# Nanobody designs against a DUF2911 domain-containing protein from Flammeovirgaceae

Target sequence: MSKFRNHFTGILIISILIIQSSCQKASPSQSLSETINGVTVKIDYHSPSVKGRDVWGSLVPYNEVWRTGANEATTFEVDQLVLVNGKKLPAGKYALFTIPGENNWEVIFNQNWDQWGKYDYDKAKDQLRIKVSSQTGQTFTEQMTFEITKDGTITFKWEALSLQFEVKPAH

Starting nanobody, numbered sequentially along the chain rather than by an antibody scheme: QVQLVESGGGLVQAGGSLRLSCAASGFTIEGYIVAWYRQAPGKEREWVAAINDEEGATKYADSVKGRFTISRDNAKNTVYLQMNSLKPEDTAVYYCYVDDIPEYWGQGTQVTVSA

Modelled complex:
């Protein structure tokens, strides 16, 4: 519907139009799907922006479980048994939680993927935890982003941080 | 610039009804989960209800099920909480909440239910 911050006196109506303050979604939803050697991997998340804030250790505290995004928990779905950094993850849909650290993160695949409206992390439902190293000083990424390559690399980047893990068919 | 403003609170007798509104500005609520929380004096803030835009599903705390109804009007960028059969234990400041980074909270609206 509407957009834009300002207009001149001559909006000139040229027709007339408009406008108007703009509204933007705070953290838009994103959906990724890729096929990795016959396995379908799907990630759904809400993508927050930095907006000039301190993110790591501030907006997103270290050593606390995080739903890895805004709004609903990020979900990770595979249609077959896979290896995630060499460890088995059964076919299914999972909430993808993380525990940020200064240099090392935990990535958690939790069976309670349908978490919305009320946010409760239940460690007893963890299917898999992996440790990954984070890299800092990377190219700045304003909106939090996941990427999936066809060879099975999953990359997470936000602000100046990135981390990666690998997904392969179990066979 | 992002703002959530609650309204509709007030004093009401037990058994009565109130309708709260949460108007958002500076962003659109479409596609987001919106929730209501409440905080009674001397207690922790507690979740009351939530509504999902994707499937129109709603969730409620057990203490309010059957009495409260959450709804949304995306065209008005507003979420509502219809509160029926109010009890004194429903007395609290009610907050609108959108779970984002950072979390967006409203300023709160007082609901007081007298015997």
């Amino acid at each position: 519907m509407s957009k834009f911050r300002n207009h001149f006196t001559g909006i000139l109506i040229i027709s007339i139009l408009i406008i108007q303050s703009s509204c933007q979604k705070a953290s838009p939803s994103q959906s990724l799907s890729e096929t990795i050697n016959g396995v379908t991997v799907k990630i759904d998340y809400h993508s927050p922006s930095v907006k000039g804030r301190d993110v790591w250790g501030s907006l997103v505290p270290y050593n606390e479980v995080w739903r890895t995004g805004a709004n609903e928990a990020t979900t990770f779905e595979v249609d077959q048994l896979v290896l995630v950094n060499g460890k088995k993850l059964p076919a299914g849909k999972y909430a993808l939680f993380t525990i940020p650290g200064e240099n090392n993160w935990e990535v958690i695949f939790n069976q309670n993927w349908d978490q919305w409206g009320k946010y409760d992390y239940d460690k007893a439902k963890d299917q898999l935890r992996i440790k990954v190293s984070s890299q800092t000083g990377q190219t700045f990424t304003e909106q939090m982003t996941f990427e999936i390559t066809k060879d099975g690399t999953i990359t997470f980047k936000w602000e100046a941080l990135s981390l990666q893990f690998e997904v392969k068919p179990a066979h | 610039q992002v703002q959530l403003v609650e309204s509709g609170g007030g004093l009401v007798q037990a058994g009565g009804s109130l309708r709260l509104s949460c108007a958002a500005s500076g962003f659109t609520i479409e596609g987001y989960i919106v929730a209501w929380y409440r905080q009674a004096p001397g207690k922790e803030r507690e979740w009351v209800a939530a509504i999902n835009d994707e499937e129109g599903a709603t969730k409620y705390a057990d203490s309010v099920k059957g009495r409260f109804t959450i709804s949304r009007d995306n065209a008005k960028n507003t979420v509502y909480l219809q509160m029926n059969s109010l009890k004194p234990e429903d007395t609290a400041v009610y907050y609108c909440y959108v779970d984002d980074i950072p979390e967006y909270w409203g300023q709160g609206t007082q609901v007081t239910v007298s015997a």

Every structure and effect described here was predicted, and none rests on a binding measurement.

## Design 1

Changing the nanobody's Y to L at position 32, E to G at 54, A to E at 57 and D to S at 100 was predicted to be deleterious. Y32 and D100 had hydrogen-bonded to the target's A26–S27 stretch, A57 had rested on target W116, and E54 had sat near the like-charged target E72. The variant could not be placed reliably, and no single change could be blamed. The starting sequence remained the template, the best design so far.

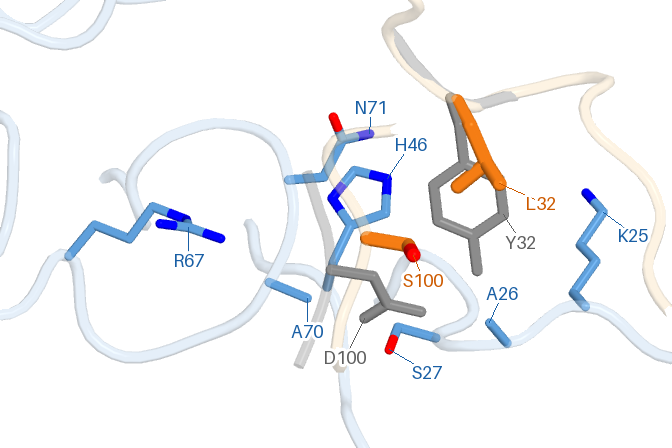
Y to L at 32 and D to S at 100, overlaid on the template's pose near target K25, A26 and S27, with old side chains gray, new ones orange and target residues blue. Each close-up shows one of several predicted models, with close polar atoms joined by dashes; the text follows the consensus of the predictions, so the two can differ.

## Design 2

D to N at position 99, in CDR3, was predicted to be beneficial and entered the template. The salt bridge to target R67 became a hydrogen bond, and in a shifted pose N99 bonded to the backbone of target N71 and W116. An amide can both donate and accept hydrogen bonds, which may suit this site.

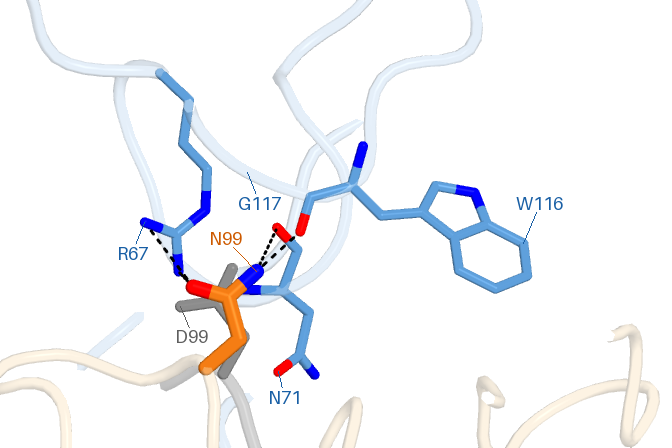
D to N at 99, with target R67, N71, W116 and G117.

## Design 3

The effect of I to L at position 101, in CDR3, was predicted to be neutral, so the template kept isoleucine. Leucine still lay against target P48, L59 and W158 but drew away from W66 and G69. This hydrophobic pocket apparently accepted either shape.

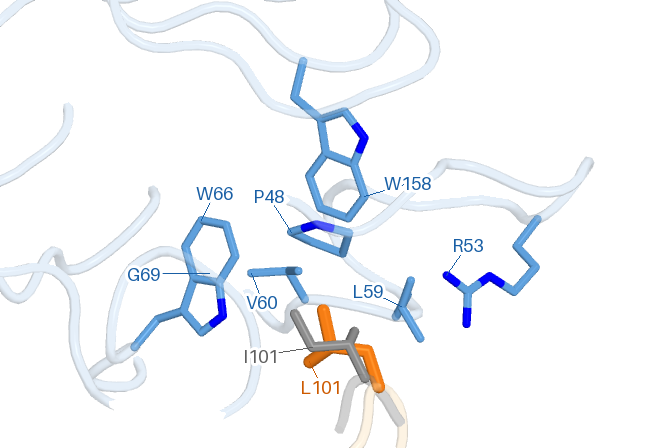
I to L at 101, among target P48, L59, W66 and W158.

## Design 4

E to R at position 54, in CDR2, was predicted to be beneficial and was carried forward. Glutamate had hydrogen-bonded to target S29 and H46, whereas arginine only grazed target E72. The direct contacts did not explain the gain, though a positive charge near that acidic residue plausibly helped.

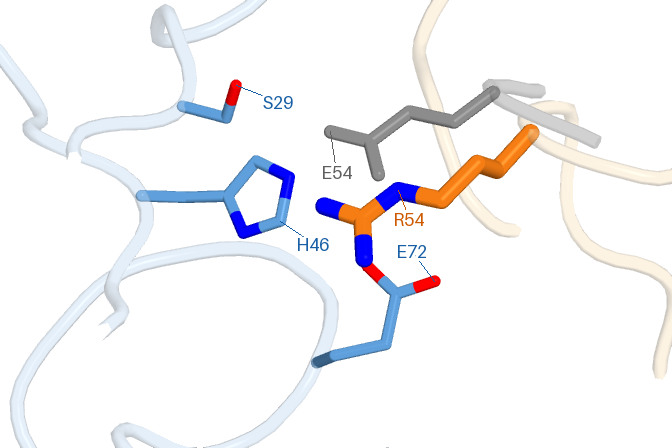
E to R at 54, with target S29, H46 and E72.

## Design 5

Together, T to W at position 28, Y to L at 32, I to W at 33 and I to L at 101 were predicted to be strongly beneficial, and all joined the template.

In CDR1, T28 had only brushed target Q24, while W28 lay against target C23 and K25 and formed a backbone hydrogen bond with Q24. L32 gave up tyrosine's contacts with target K25, kept A26 and reached N71. W33 retained isoleucine's contacts with target N71, E72 and W116, extended to G117 and Y119, and added hydrogen bonding to N71. L101 stayed in its pocket. The broad tryptophan rings probably contributed, but this design could not apportion the credit.

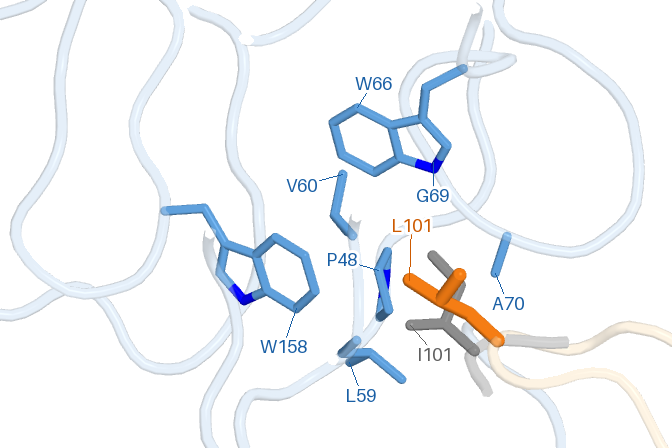
I to L at 101, with target P48, L59, A70 and W158.

## Design 6

D to Q at position 100, in CDR3, was predicted to be deleterious and was dropped. Aspartate had nestled against target A26 and S27, hydrogen-bonding to the serine's side chain and backbone. The longer glutamine made only glancing contacts, suggesting that the site favored a short acceptor.

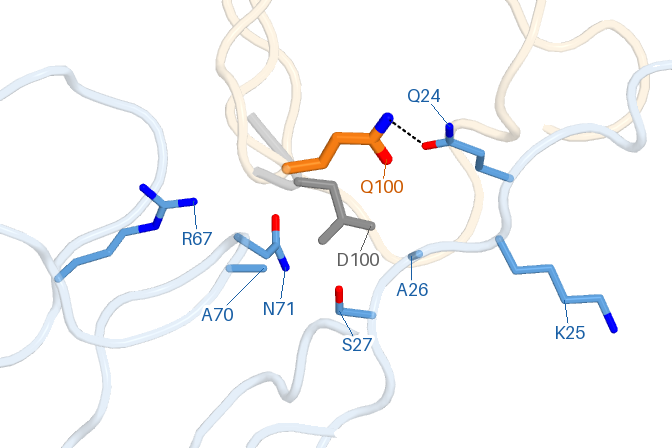
D to Q at 100, with target Q24, A26, S27 and R67.

## Design 7

A strongly deleterious effect was predicted for N to V at position 99, and no dependable pose emerged. N99, which stayed in the template, had hydrogen-bonded to target R67 and N71 and touched Y119. Valine's branched, nonpolar side chain offered R67 no partner, a likely part of the cost.

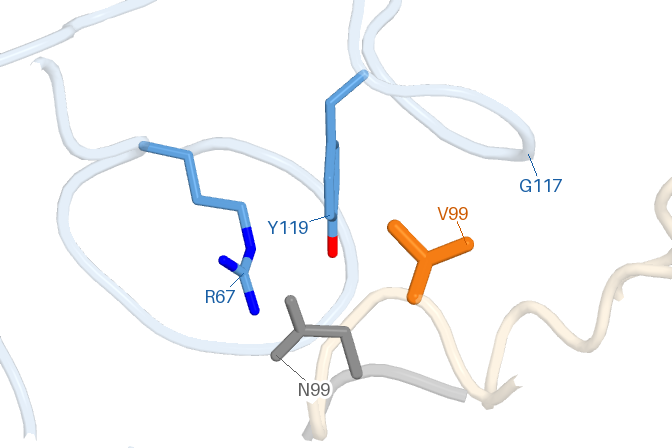
N to V at 99, overlaid on the template's pose near target R67, G117 and Y119.

## Design 8

D to W at position 100 was predicted to be deleterious, leaving the template unchanged. The ring settled against target Q24, but the hydrogen bonds to target S27 disappeared. As with glutamine, extra reach seemed a poor trade for those bonds.

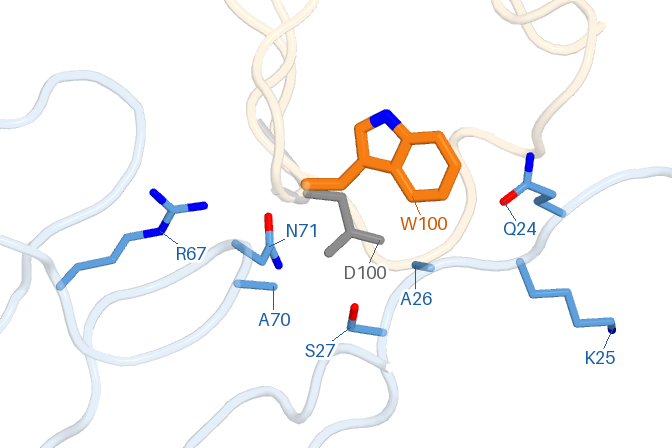
D to W at 100, with target Q24, A26 and S27.

## Design 9

For G to L at position 31, in CDR1, the prediction was strongly deleterious, and glycine stayed. The backbone hydrogen bond to target N71 survived, but nanobody W28 lost its packing against target K25, and D100 its packing against target A26 and S27. The added side chain may have distorted the loop.

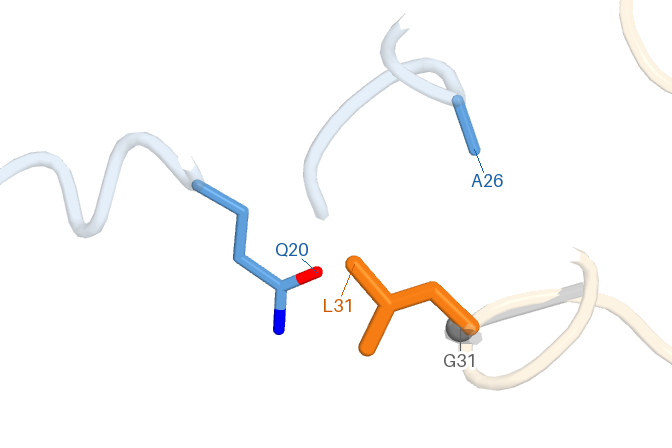
G to L at 31, with target Q20 and A26.

## Design 10

T to V at position 58, in CDR2, was predicted to be strongly deleterious and was not kept. Threonine had only skimmed target W116, and valine made no lasting contact. Elsewhere, nanobody W33 lost hydrogen bonds to target N71 and contact with G117. Since the two side chains are similar in shape, the threonine hydroxyl may have mattered indirectly.

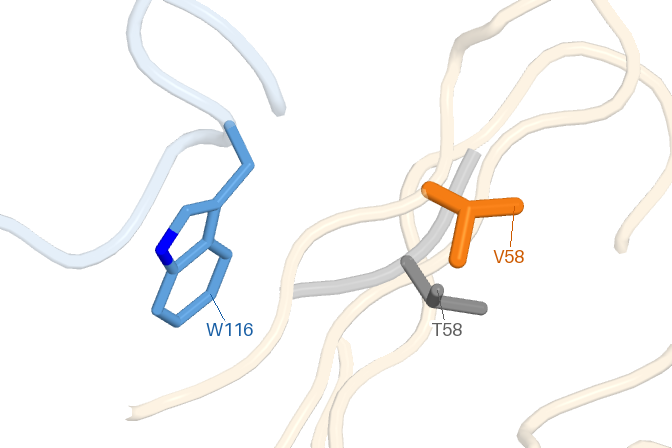
T to V at 58, with target W116.

## Design 11

Changing N to S at position 99 was predicted to be deleterious, so asparagine remained. Serine still hydrogen-bonded to target R67 but lost the backbone bond with target N71 and the contact with Y119. It was perhaps too short to span the site.

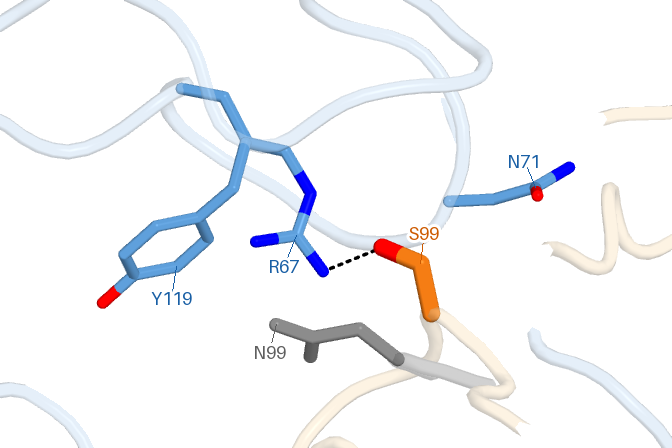
N to S at 99, with target R67, N71 and Y119.

## Design 12

E to Y at position 30, in CDR1, was predicted to be neutral and was not adopted. Both residues made only marginal contact with target A26, consistent with a tolerant position at the interface's edge.

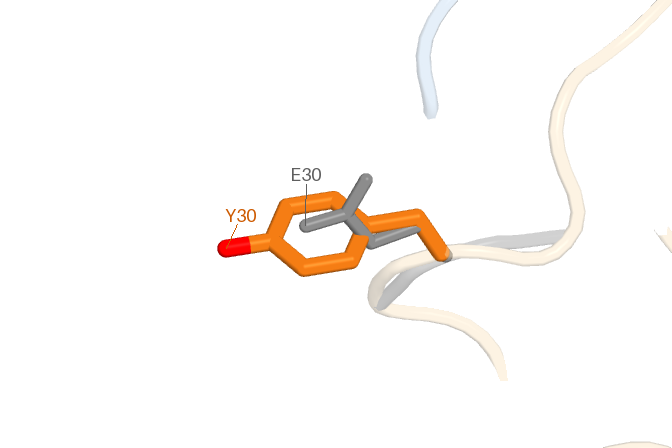
E to Y at 30, with no target residue close enough to be drawn.

## Design 13

The prediction for T to Y at position 58 was strongly deleterious, and the template kept threonine. Tyrosine lost the faint contact with target W116, and nanobody W33 again lost hydrogen bonds to target N71. With valine also costly, bulk alone was an unlikely cause, and the link to W33 remained unexplained.

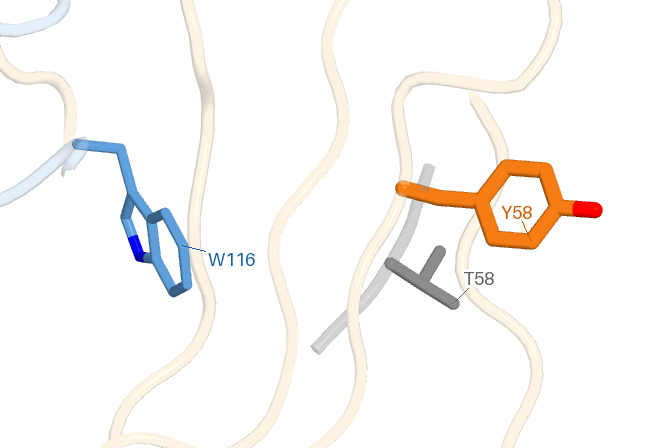
T to Y at 58, with target W116.

## Design 14

N back to D at position 99 was predicted to be deleterious and was set aside. Aspartate formed a salt bridge with target R67 and preserved the contacts with N71 and Y119, so lost contacts did not account for the result. Partly burying a charge may have cost more than the bridge returned.

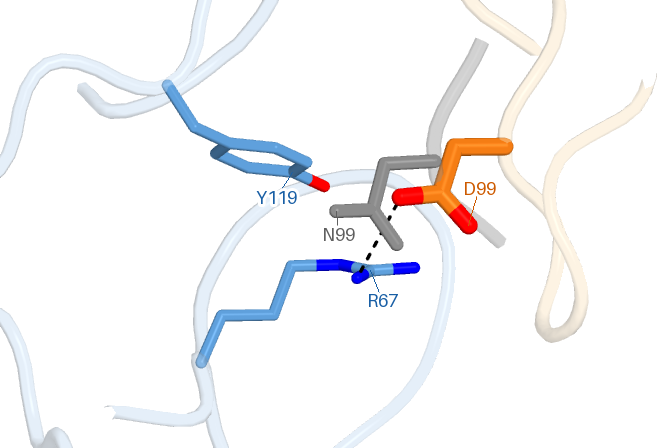
N to D at 99, with target R67 and Y119.

## Design 15

W to G at position 33 was predicted to be strongly deleterious, and tryptophan was retained. Only the backbone hydrogen bond to target N71 remained, while all packing against target N71, E72, W116, G117 and Y119 vanished. This single change pointed to the ring as a central anchor.

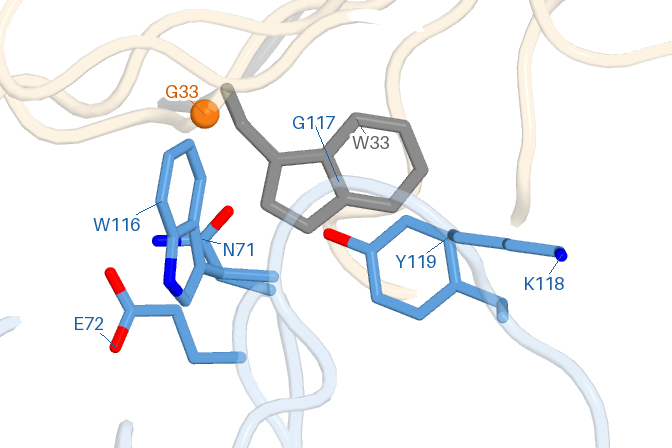
W to G at 33, with target N71, E72, W116, G117 and Y119.

## Design 16

Combining G to F at position 26, N to L at 52, R to L at 54 and Y to W at 97 was predicted to be strongly deleterious, and none was kept. F26 gained contact with target S21, W97 met target G117, and L52 touched target W116 as asparagine had. However, L54 lost the salt bridges that R54 made in this template with target E72 and D114, and nanobody W33 lost hydrogen bonds to target N71. Either loss could have contributed.

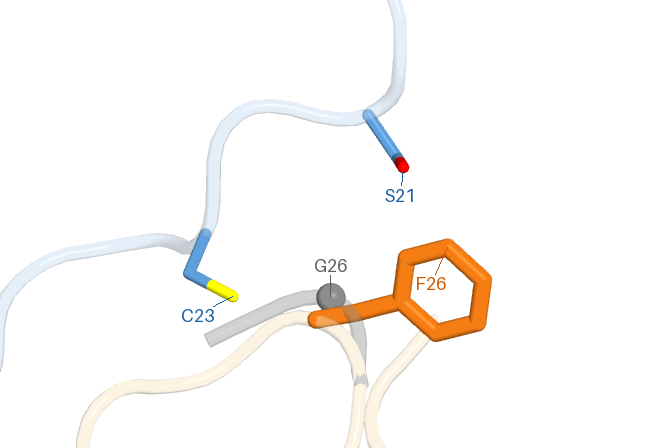
G to F at 26, with target S21 and C23.

## Design 17

A strongly deleterious outcome was predicted for W to I at position 33, A to E at 57, N to D at 99 and L to I at 101, so the template stood. I33 no longer reached target G117 or Y119, and D99 bridged to target R67 but lost Y119. E57 still touched target W116, and I101 remained in the pocket. The single changes tried earlier made positions 33 and 99 the likeliest culprits.

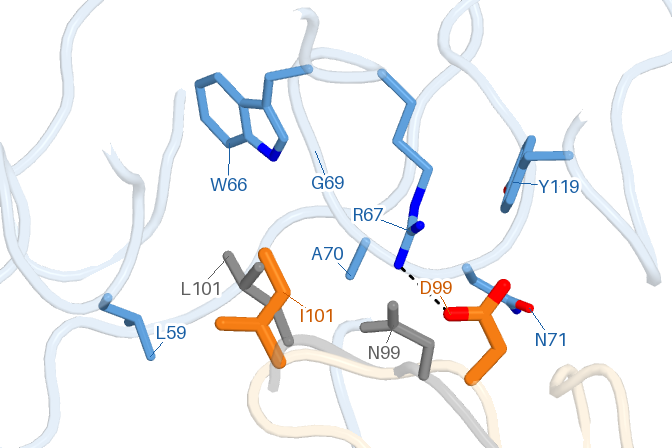
L to I at 101 and N to D at 99, with target L59, W66, R67 and N71.

## Design 18

E to D at position 30, W to I at 33, R to E at 54 and P to V at 102 were together predicted to be strongly deleterious and were discarded. No trustworthy pose was found. The changes removed the anchoring ring, put an acid where arginine had paired with target E72 and D114, and replaced a proline resting on target L59. Their separate effects could not be resolved.

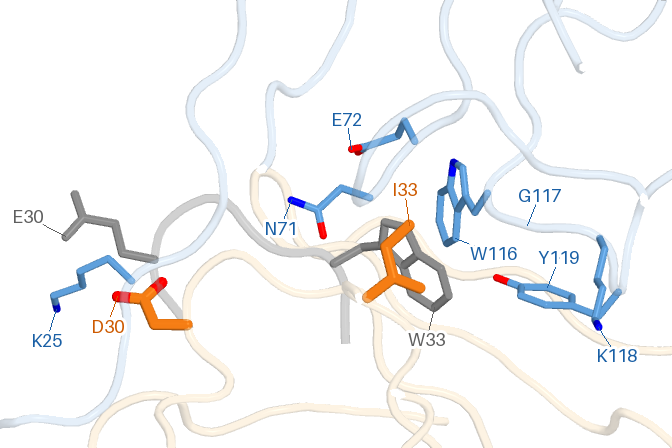
W to I at 33 and E to D at 30, with target K25, N71, E72 and W116.

## What the predictions favored

Design 5 was the best overall, with a confidently modelled interface and a large predicted gain over the start. It carried W28, L32, W33, R54, N99 and L101.

Final sequence: QVQLVESGGGLVQAGGSLRLSCAASGFWIEGLWVAWYRQAPGKEREWVAAINDREGATKYADSVKGRFTISRDNAKNTVYLQMNSLKPEDTAVYYCYVNDLPEYWGQGTQVTVSA

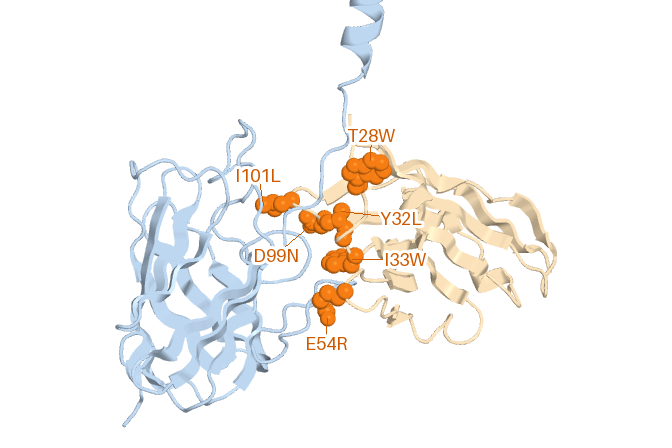
The final complex, with the target pale blue, the nanobody pale orange and side chains that differ from the start as orange spheres.

The predictions favored a large aromatic ring at nanobody position 33, spanning target N71, E72 and W116–Y119. In CDR3, they favored a neutral amide at 99 beside target R67, a short acceptor at 100 for target S27, and leucine or isoleucine at 101 in the pocket of target P48, L59 and W158. Arginine at 54 complemented target E72 and D114. W28 and L32 lined the target's C23–A26 stretch, though neither was tested alone, and position 30 tolerated tyrosine.

The predictions argued against shrinking W33, enlarging D100, placing valine, serine or aspartate at 99, or returning an acid to 54. They also favored leaving G31 and T58 alone, since changes there disturbed contacts elsewhere in the interface.